# Editing a minibinder against toxin ParE2

A glutamate stands out on one helix of the bacterial toxin ParE2, a negative charge with valine, isoleucine and leucine for neighbours. It lies in a site that also spans a second helix and stretches of strand and loop, and our 79-residue minibinder is modelled against that surface. All structures and outcomes here come from computer prediction, and real binding may differ.

Target sequence: MNKHYILRFHPDVEGDILKIYSWYEEKLVGLGNDFLQIFYSSTKLIMENPLQYSKIYKNYHRYLFRKFPYALYYIIEDNLIIVMGVFHHARDPRMIKSKLGNRTD

Starting binder: MSKKIRVVVEDDVSEEEQEEKLEEVEKALKEGEEVIVIVFRLRDGSVTFFVLTPKGRVFRFRFKNGELYEVVELKPVKR

Folding the sequences together gives this model.
Amino acid sequence: MNKHYILRFHPDVEGDILKIYSWYEEKLVGLGNDFLQIFYSSTKLIMENPLQYSKIYKNYHRYLFRKFPYALYYIIEDNLIIVMGVFHHARDPRMIKSKLGNRTD
Amino acid sequence: MSKKIRVVVEDDVSEEEQEEKLEEVEKALKEGEEVIVIVFRLRDGSVTFFVLTPKGRVFRFRFKNGELYEVVELKPVKR
């Protein structure tokens, strides 16, 4: 029986998504829309089986987007999946850990 | 089936202001489930909806204290 999860976003994630959307739209009209579609479908996949994506640091799981060099970082608390950040996965891991740490309090 | 990542802060759904600016979104929502809605809660307590319509347009709606206070279409930002 699948556990019923609710997905929520940390308040700073809107900024993450808007920044990525705007960057891709500046490169080629429509790429930002493609990112939003993949972001949406990726969250559905995470909700179906959030435990299948490995923890990479403390209690943070990491989901690598298809097509785009970004990763979605989330934690699980009971039936809540809380997206903590969406960052370019080639960034310095120390910078990613710092950003996530600032969002965890 | 519940629609995930579209978890909405229930008390903030606006129904009347800027109705003509919302017409495409409302029409798409009523005609089907082909609209992608992503909901963010911001630090100041406001709620943001990113809405991608079947025509490929993206809107951002912001609500605060249950009132819609921003309706914009997201287009490439001029640098």
């Amino acid at each position: 029986m699948n556990k019923h999860y609710i997905l929520r976003f940390h308040p700073d994630v809107e900024g993450d998504i808007l920044k990525i959307y705007s960057w891709y739209e500046e490169k080629l009209v429509g790429l930002g829309n493609d990112f939003l579609q993949i972001f949406y479908s990726s969250t559905k996949l995470i909700m179906e089986n959030p435990l299948q994506y490995s923890k990479i640091y403390k209690n943070y799981h990491r989901y690598l987007f298809r097509k785009f060099p970004y990763a979605l970082y989330y934690i699980i608390e009971d039936n809540l999946i809380i997206v903590m950040g969406v960052f370019h996965h080639a960034r310095d891991p120390r910078m990613i850990k710092s950003k996530l740490g600032n969002r965890t309090d | 089936m519940s629609k995930k990542i579209r978890v909405v802060v229930e008390d903030d759904v606006s129904e009347e202001e800027q109705e003509e600016k919302l017409e495409e979104v409302e029409k798409a929502l009523k005609e089907g489930e082909e609209v992608i809605v992503i909901v963010f809660r911001l630090r100041d307590g406001s709620v943001t909806f990113f809405v991608l319509t079947p025509k490929g347009r993206v809107f951002r709606f912001r609500f605060k204290n249950g009132e819609l206070y921003e309706v914009v279409e997201l287009k490439p930002v001029k640098r």

At the outset, the binder's sheet lies against the target's helices, with Phe40, Leu42, Thr48, Phe50 and Arg62 gathered around that glutamate, the target's Glu14. Each mutant is made from, and compared with, the working design, meaning the best binder so far. All edits are to the binder.

## Ile5Leu

With Ile5Leu, the modelled interface is essentially unchanged. Neither isomer at this first-strand position keeps a contact with the target. Elsewhere, the binder's Pro76 lets go of the target's Glu25 at no evident cost. The working design stays as it is.

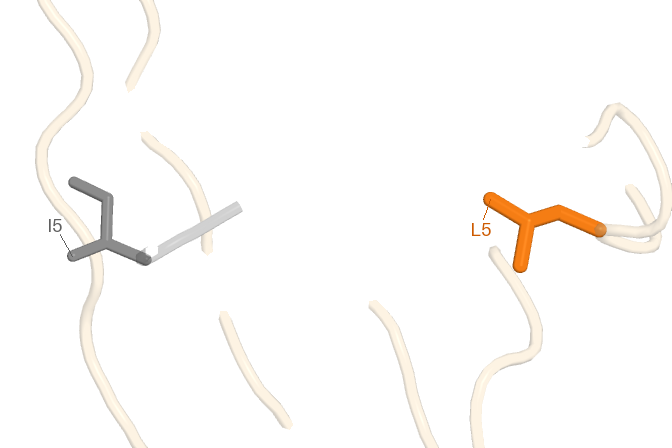
Ile5Leu, with the old binder laid onto the new pose and no target residue near enough to draw; close-ups show old side chains in gray, new ones in orange and target residues in blue. Throughout, dashed lines are the polar contacts of just the one model drawn; some don't hold up in repeat predictions, and the text doesn't count them.

## Ser2Val and Leu42Arg

Ser2Val and Leu42Arg together leave the modelled interface about level. Position 2, in a loop, stays clear of the target. On the second strand, Leu42 rests against the target's Glu14, and arginine turns that contact into a salt bridge. The binder's Arg41 also loses its close approach to the target's like-charged Arg8, but its Leu74 gives up a backbone hydrogen bond to the target's Tyr21. Gains and losses may cancel, and neither edit is kept.

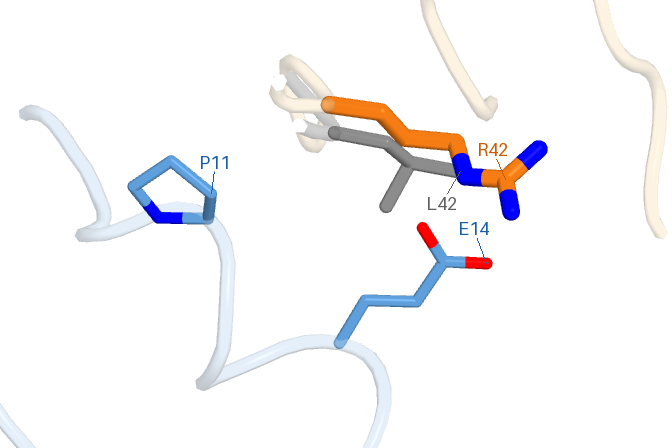
Leu42Arg with the target's Pro11 and Glu14.

## Thr48Met and Arg60Tyr

Under Thr48Met and Arg60Tyr, the modelled interface deteriorates sharply. Thr48, on the third strand, sits against the target's Glu14, while Arg60, on the fourth, only grazes the target's Glu14 and Leu18. The mutant cannot be placed reliably, so its contacts are unknown. Removing a hydroxyl and a positive charge beside an acid could be costly, though either edit might be responsible. Both are dropped.

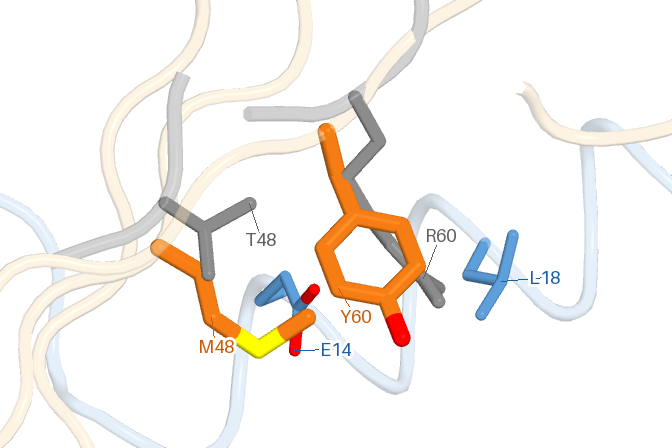
Thr48Met and Arg60Tyr laid onto the earlier design's pose, with the target's Glu14 and Leu18.

## Lys4Ile and Phe40Ile

Pairing Lys4Ile with Phe40Ile causes a large deterioration in the modelled interface, leaving no dependable arrangement of the two chains. Lys4, on the first strand, merely brushes the target's Tyr40. The binder's Phe40, on the second, nestles among the target's Phe9, Val13, Glu14 and Ile17. Isoleucine may be too small to fill that space, but the pair does not isolate this effect. It is discarded.

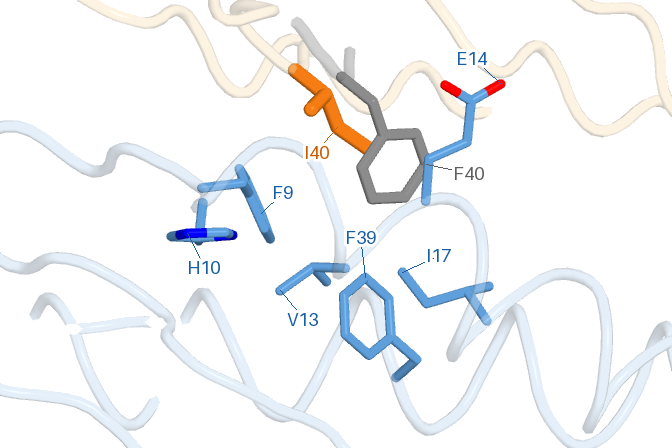
Phe40Ile with the target's Phe9, His10, Val13, Glu14, Ile17 and Phe39.

## Leu42Phe, Leu52Tyr and Val58Tyr

When Leu42Phe, Leu52Tyr and Val58Tyr are combined, the modelled interface deteriorates badly. The original residues lie on successive strands: Leu42 meets the target's Glu14, Leu52 its Gln37, and Val58 its Tyr21 and Leu36. Aromatic rings may overcrowd surfaces that smaller side chains already reach, although the complex is too uncertain to locate any clash. None is retained.

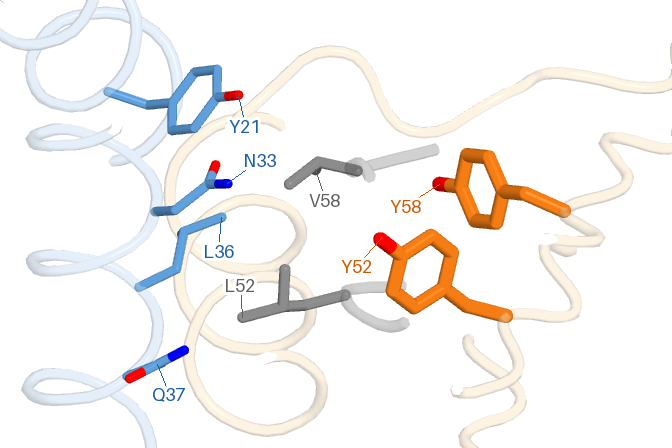
Val58Tyr and Leu52Tyr laid onto the earlier design's pose, with the target's Tyr21, Asn33, Leu36 and Gln37.

## Arg43Glu

The modelled interface deteriorates with Arg43Glu. From its loop, Arg43 leans on the target's Pro11 and forms a salt bridge with the target's Asp12. The mutant has no trustworthy placement, but the charge reversal suggests an explanation: attraction to the aspartate would become repulsion. Arginine stays.

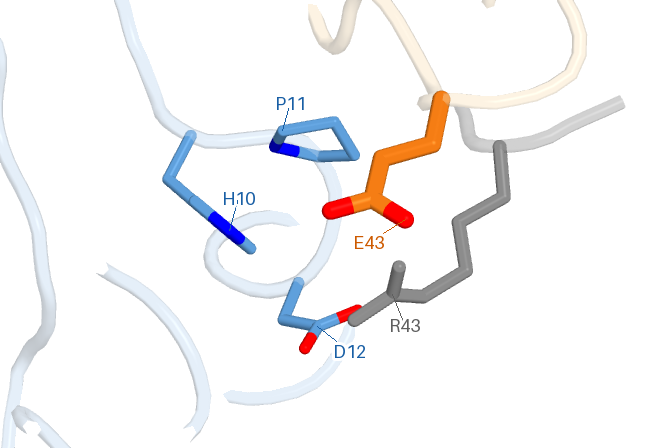
Arg43Glu laid onto the earlier design's pose, with the target's His10, Pro11 and Asp12.

## Leu52Val

Leu52Val on its own makes the modelled interface deteriorate severely. Leucine reaches from the third strand to the target's Gln37, whereas with valine the binder's position becomes uncertain. Valine is also hydrophobic but is a carbon shorter and branches nearer the backbone, so reach and shape probably matter here. Leucine is retained.

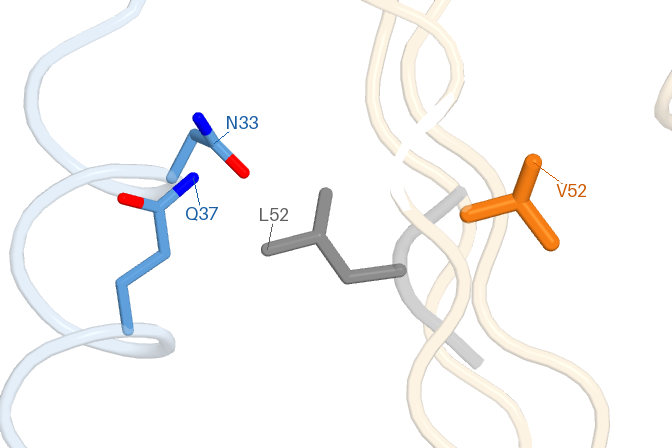
Leu52Val with the target's Asn33 and Gln37.

## Ile38Phe

With Ile38Phe, the modelled interface improves. Isoleucine at this second-strand position touches the target's Phe9 and Phe39. Phenylalanine gives up the former, keeps the latter and adds the target's Leu36 and Tyr40, while the binder's Phe50 picks up the target's Ile17. A broad ring appears to suit this hydrophobic, largely aromatic patch. The mutant becomes the working design.

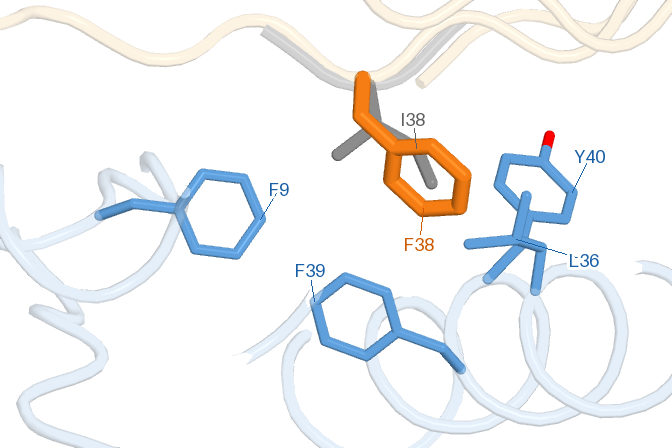
Ile38Phe with the target's Phe9, Leu36, Phe39 and Tyr40.

## Arg41Ser, Arg43Pro and Arg60Leu

Arg41Ser, Arg43Pro and Arg60Leu bring a steep deterioration in the modelled interface, with no credible docking. Serine would relieve the like-charge pairing of the binder's Arg41 with the target's Arg8. However, proline cannot replace Arg43's salt bridge to the target's Asp12, and leucine removes a positive charge near the target's Glu14. The result fits the earlier loss of Arg43 without singling it out, and the working design is unchanged.

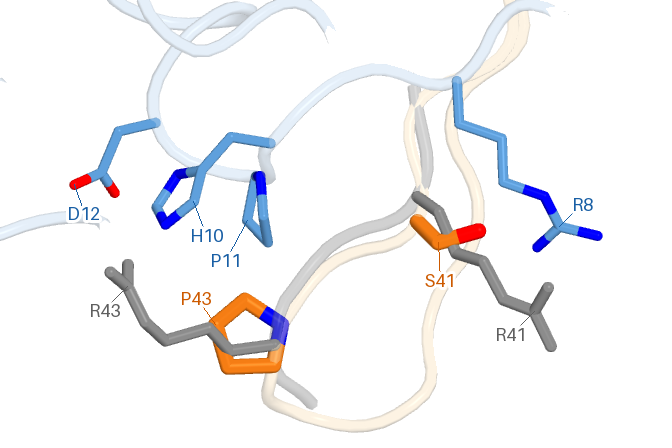
Arg43Pro and Arg41Ser with the target's Arg8, His10, Pro11 and Asp12.

## Ile36Tyr, Phe40Asn and Gly56Leu

After Ile36Tyr, Phe40Asn and Gly56Leu, the modelled interface deteriorates greatly, and the new contacts cannot be read with confidence. Ile36, on the second strand, lies against the target's Tyr40, and tyrosine would add bulk there. Asparagine replaces the ring of the binder's Phe40 with a polar group in mostly oily surroundings. Gly56, on the fourth strand, hydrogen-bonds through its backbone to the target's Asn33, an approach that leucine might obstruct. Any of these could hurt, and all are abandoned.

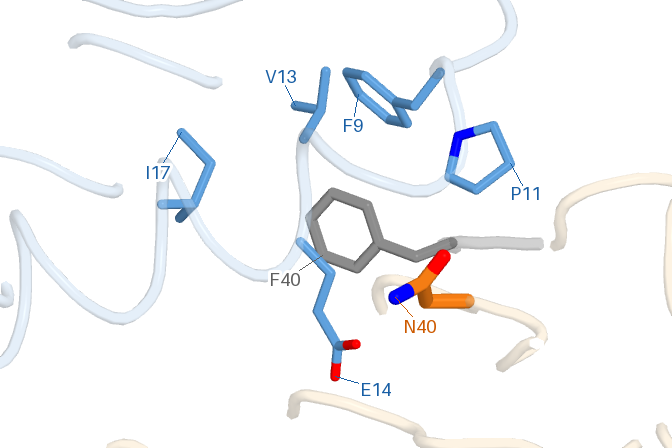
Phe40Asn laid onto the earlier design's pose, with the target's Phe9, Pro11, Val13, Glu14 and Ile17.

## Ile36Val and Val77Tyr

Ile36Val with Val77Tyr makes the modelled interface deteriorate heavily, and the binder finds no convincing position. Valine shortens the side chain resting on the target's Tyr40, while tyrosine enlarges a loop residue that only skims the target's Glu26. Lost packing and added bulk are both plausible causes. Neither edit is carried forward.

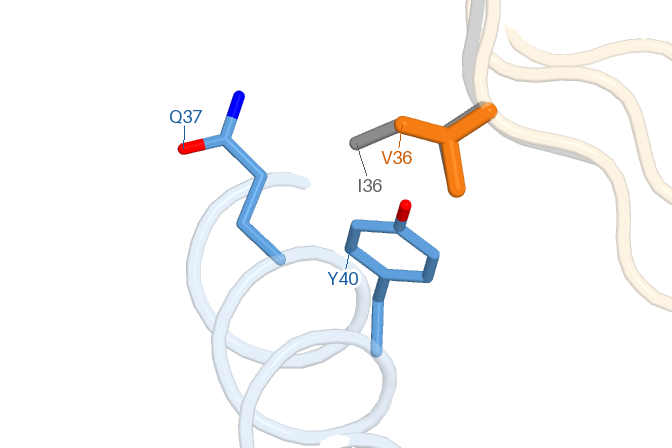
Ile36Val with the target's Gln37 and Tyr40.

## Val7Leu and Phe50Ile

Together, Val7Leu and Phe50Ile improve the modelled interface. Position 7, on the first strand, has no lasting target contact before or after. On the third strand, Phe50 touches the target's Glu14, Ile17 and Leu18, of which isoleucine keeps only Leu18. The binder's Phe40 and Leu74 lose the target's Ile17 and Leu18, respectively, but its Thr48 gains a hydrogen bond to the target's Glu14. Removing the ring may give that acid room to meet a polar partner, though the edits are not separated. Both enter the working design.

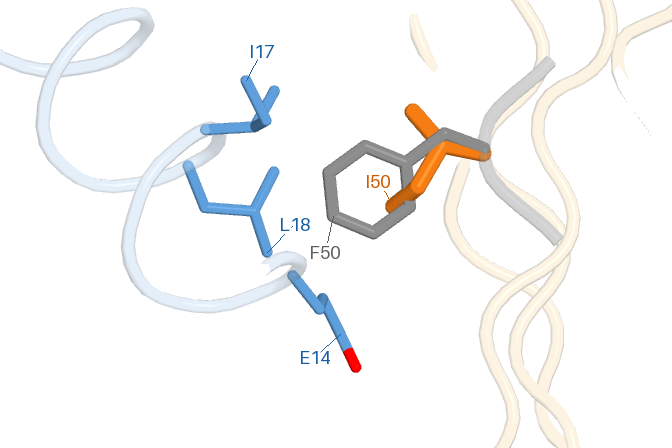
Phe50Ile with the target's Glu14, Ile17 and Leu18.

## Asp12Gln, Tyr69Lys and Lys75Arg

The combination of Asp12Gln, Tyr69Lys and Lys75Arg improves the modelled interface. Positions 12 and 75 lie in loops and position 69 on the fifth strand, and none holds a consistent target contact in either version. The binder shifts, and its Arg62 loses the salt bridge to the target's Glu14. These contacts do not explain the gain. All three edits are kept.

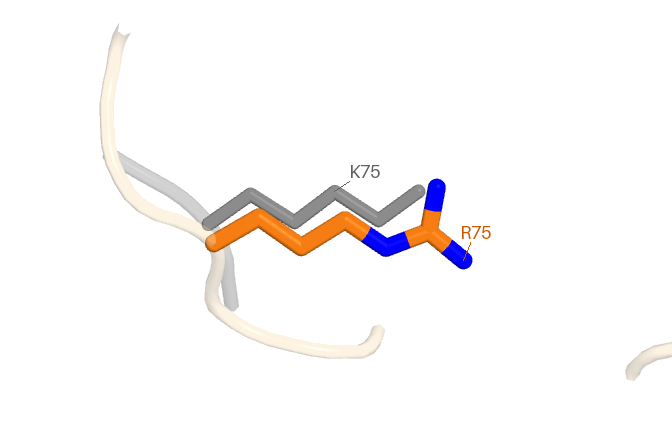
Lys75Arg, with no target residue near enough to draw.

## Glu10Asp and Thr48Ser

Glu10Asp and Thr48Ser make little difference to the modelled interface overall. In the loop after the first strand, Glu10 has no stable partner, whereas the shorter aspartate touches the target's Phe9. Serine preserves Thr48's hydrogen bond to the target's Glu14 but loses the packing, presumably along with the methyl group.

The binder also moves. Its Arg6 meets the target's Tyr40, its Val8 meets the target's Phe9, and its Leu7 backbone hydrogen-bonds to the target's Lys44, while its Phe40 leaves the target's Val13. Despite the added contacts, the pair is not adopted.

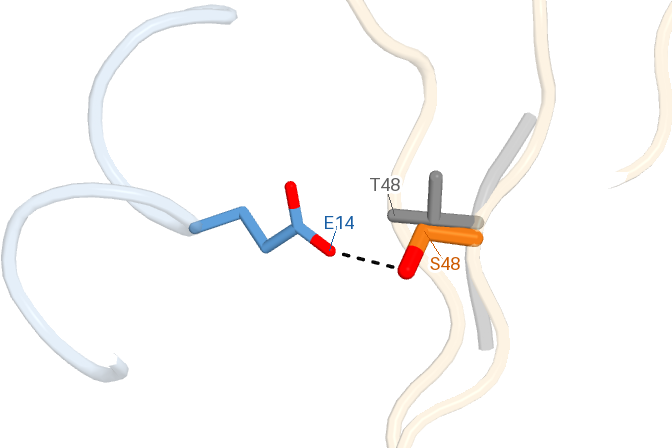
Thr48Ser with the target's Glu14.

## Glu10Asp and Lys21Tyr

When Glu10Asp comes with Lys21Tyr, the modelled interface improves. Aspartate again reaches the target's Phe9, the binder's Arg6, Leu7 and Val8 gain the same contacts, and its Phe40 again leaves the target's Val13. Position 21, on the binder's helix, stays off the target as either lysine or tyrosine.

The repeated rearrangement points to Glu10Asp as its source. The different outcome could reflect keeping Thr48, an indirect effect of the new tyrosine, or both. This mutant becomes the working design.

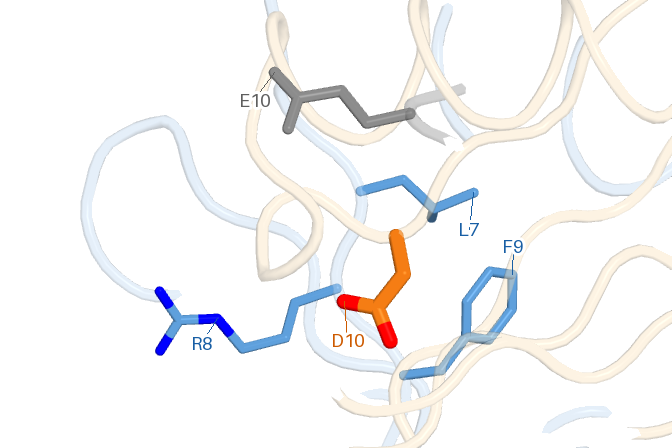
Glu10Asp, with the old binder laid onto the new pose and the target's Leu7, Arg8 and Phe9.

## Asp11Trp and Thr48Asn

A large deterioration in the modelled interface follows Asp11Trp and Thr48Asn. In the working design, the loop residue Asp11 lies against the target's Ile6 and Arg8, forms a salt bridge with that arginine, and shares a backbone hydrogen bond with the target's Leu7. Tryptophan keeps the backbone bond and Ile6, and reaches the target's Leu80, but loses Arg8. Asparagine retains Thr48's packing and hydrogen bond with the target's Glu14.

Elsewhere, the binder's Asp10 gains a hydrogen bond to the target's Phe9 backbone as its Gln12 loses one, and its Ile50 and Leu74 add packing. The links from the binder's Gly56 to the target's Asn33 and from its Arg60 to the target's Glu14 disappear. Lost polar pairings may outweigh the new packing, although neither edit is isolated. Both are left out.

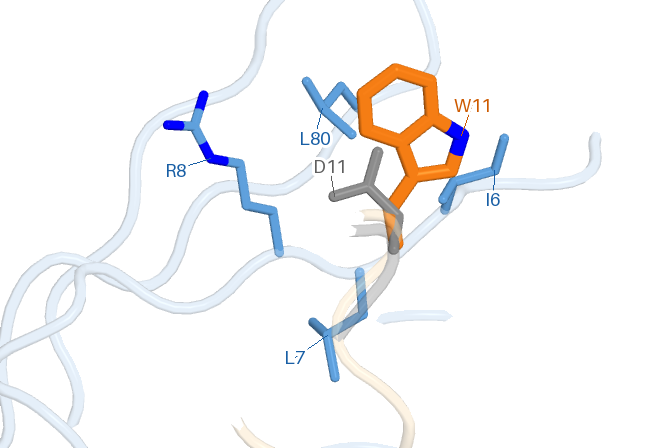
Asp11Trp with the target's Ile6, Leu7, Arg8 and Leu80.

## The final design

The best design carries Val7Leu, Glu10Asp, Asp12Gln, Lys21Tyr, Ile38Phe, Phe50Ile, Tyr69Lys and Lys75Arg. Its modelled interface is confidently predicted and greatly improved over the start.

Final binder: MSKKIRLVVDDQVSEEEQEEYLEEVEKALKEGEEVIVFVFRLRDGSVTFIVLTPKGRVFRFRFKNGELKEVVELRPVKR

Some edits acquire partners they lack when introduced. The binder's Gln12 now lies against the target's Arg8 and hydrogen-bonds to the backbone of the target's Phe9. Its Arg75 touches the target's Tyr21 and forms a salt bridge with the target's Glu25.

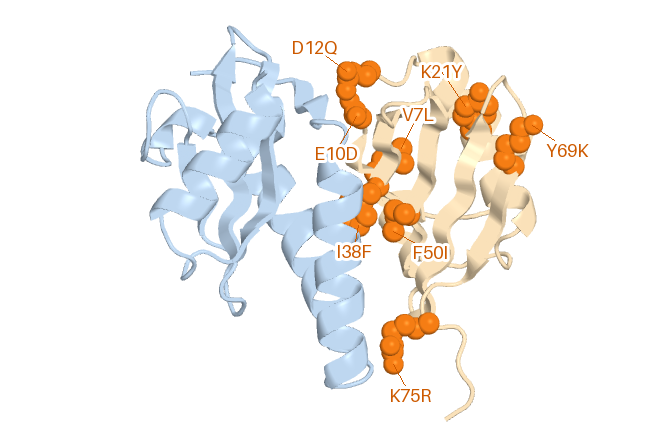
The final complex, with the target in pale blue, the binder in pale orange and side chains that differ from the start as orange spheres.

## What the predictions favor against ParE2

The predictions favor well-fitted hydrophobic side chains across the target's helices. Phenylalanine at binder position 38 covers the target's Leu36, Phe39 and Tyr40, and is the only improvement traced to a lone edit. Leucine at 52, which ends up against the target's Asn33, fares much better than valine. Supporting them are the binder's Ile36 on the target's Tyr40, Phe40 on its Phe9, Ile50 on its Leu18, and Val58 on its Tyr21 and Leu36.

Polar partners complete the modelled interface. The target's Glu14 takes a hydrogen bond from the binder's Thr48 and a salt bridge from its Arg60. The binder's Arg43 and Arg75 pair with the target's Asp12 and Glu25, and its Asp11 with the target's Arg8. Backbone hydrogen bonds from the binder's Leu7, Asp11 and Gly56 also hold the chains together.

The clearest things to avoid are an acid at binder position 43 and valine at 52. Shrinking the binder's Phe40, replacing its Ile36, Arg60 or Asp11, and putting tyrosines at 52 and 58 also fare poorly, though only in combination with other edits. The predictions favor matching size and charge at each spot over simply adding bulk or contacts.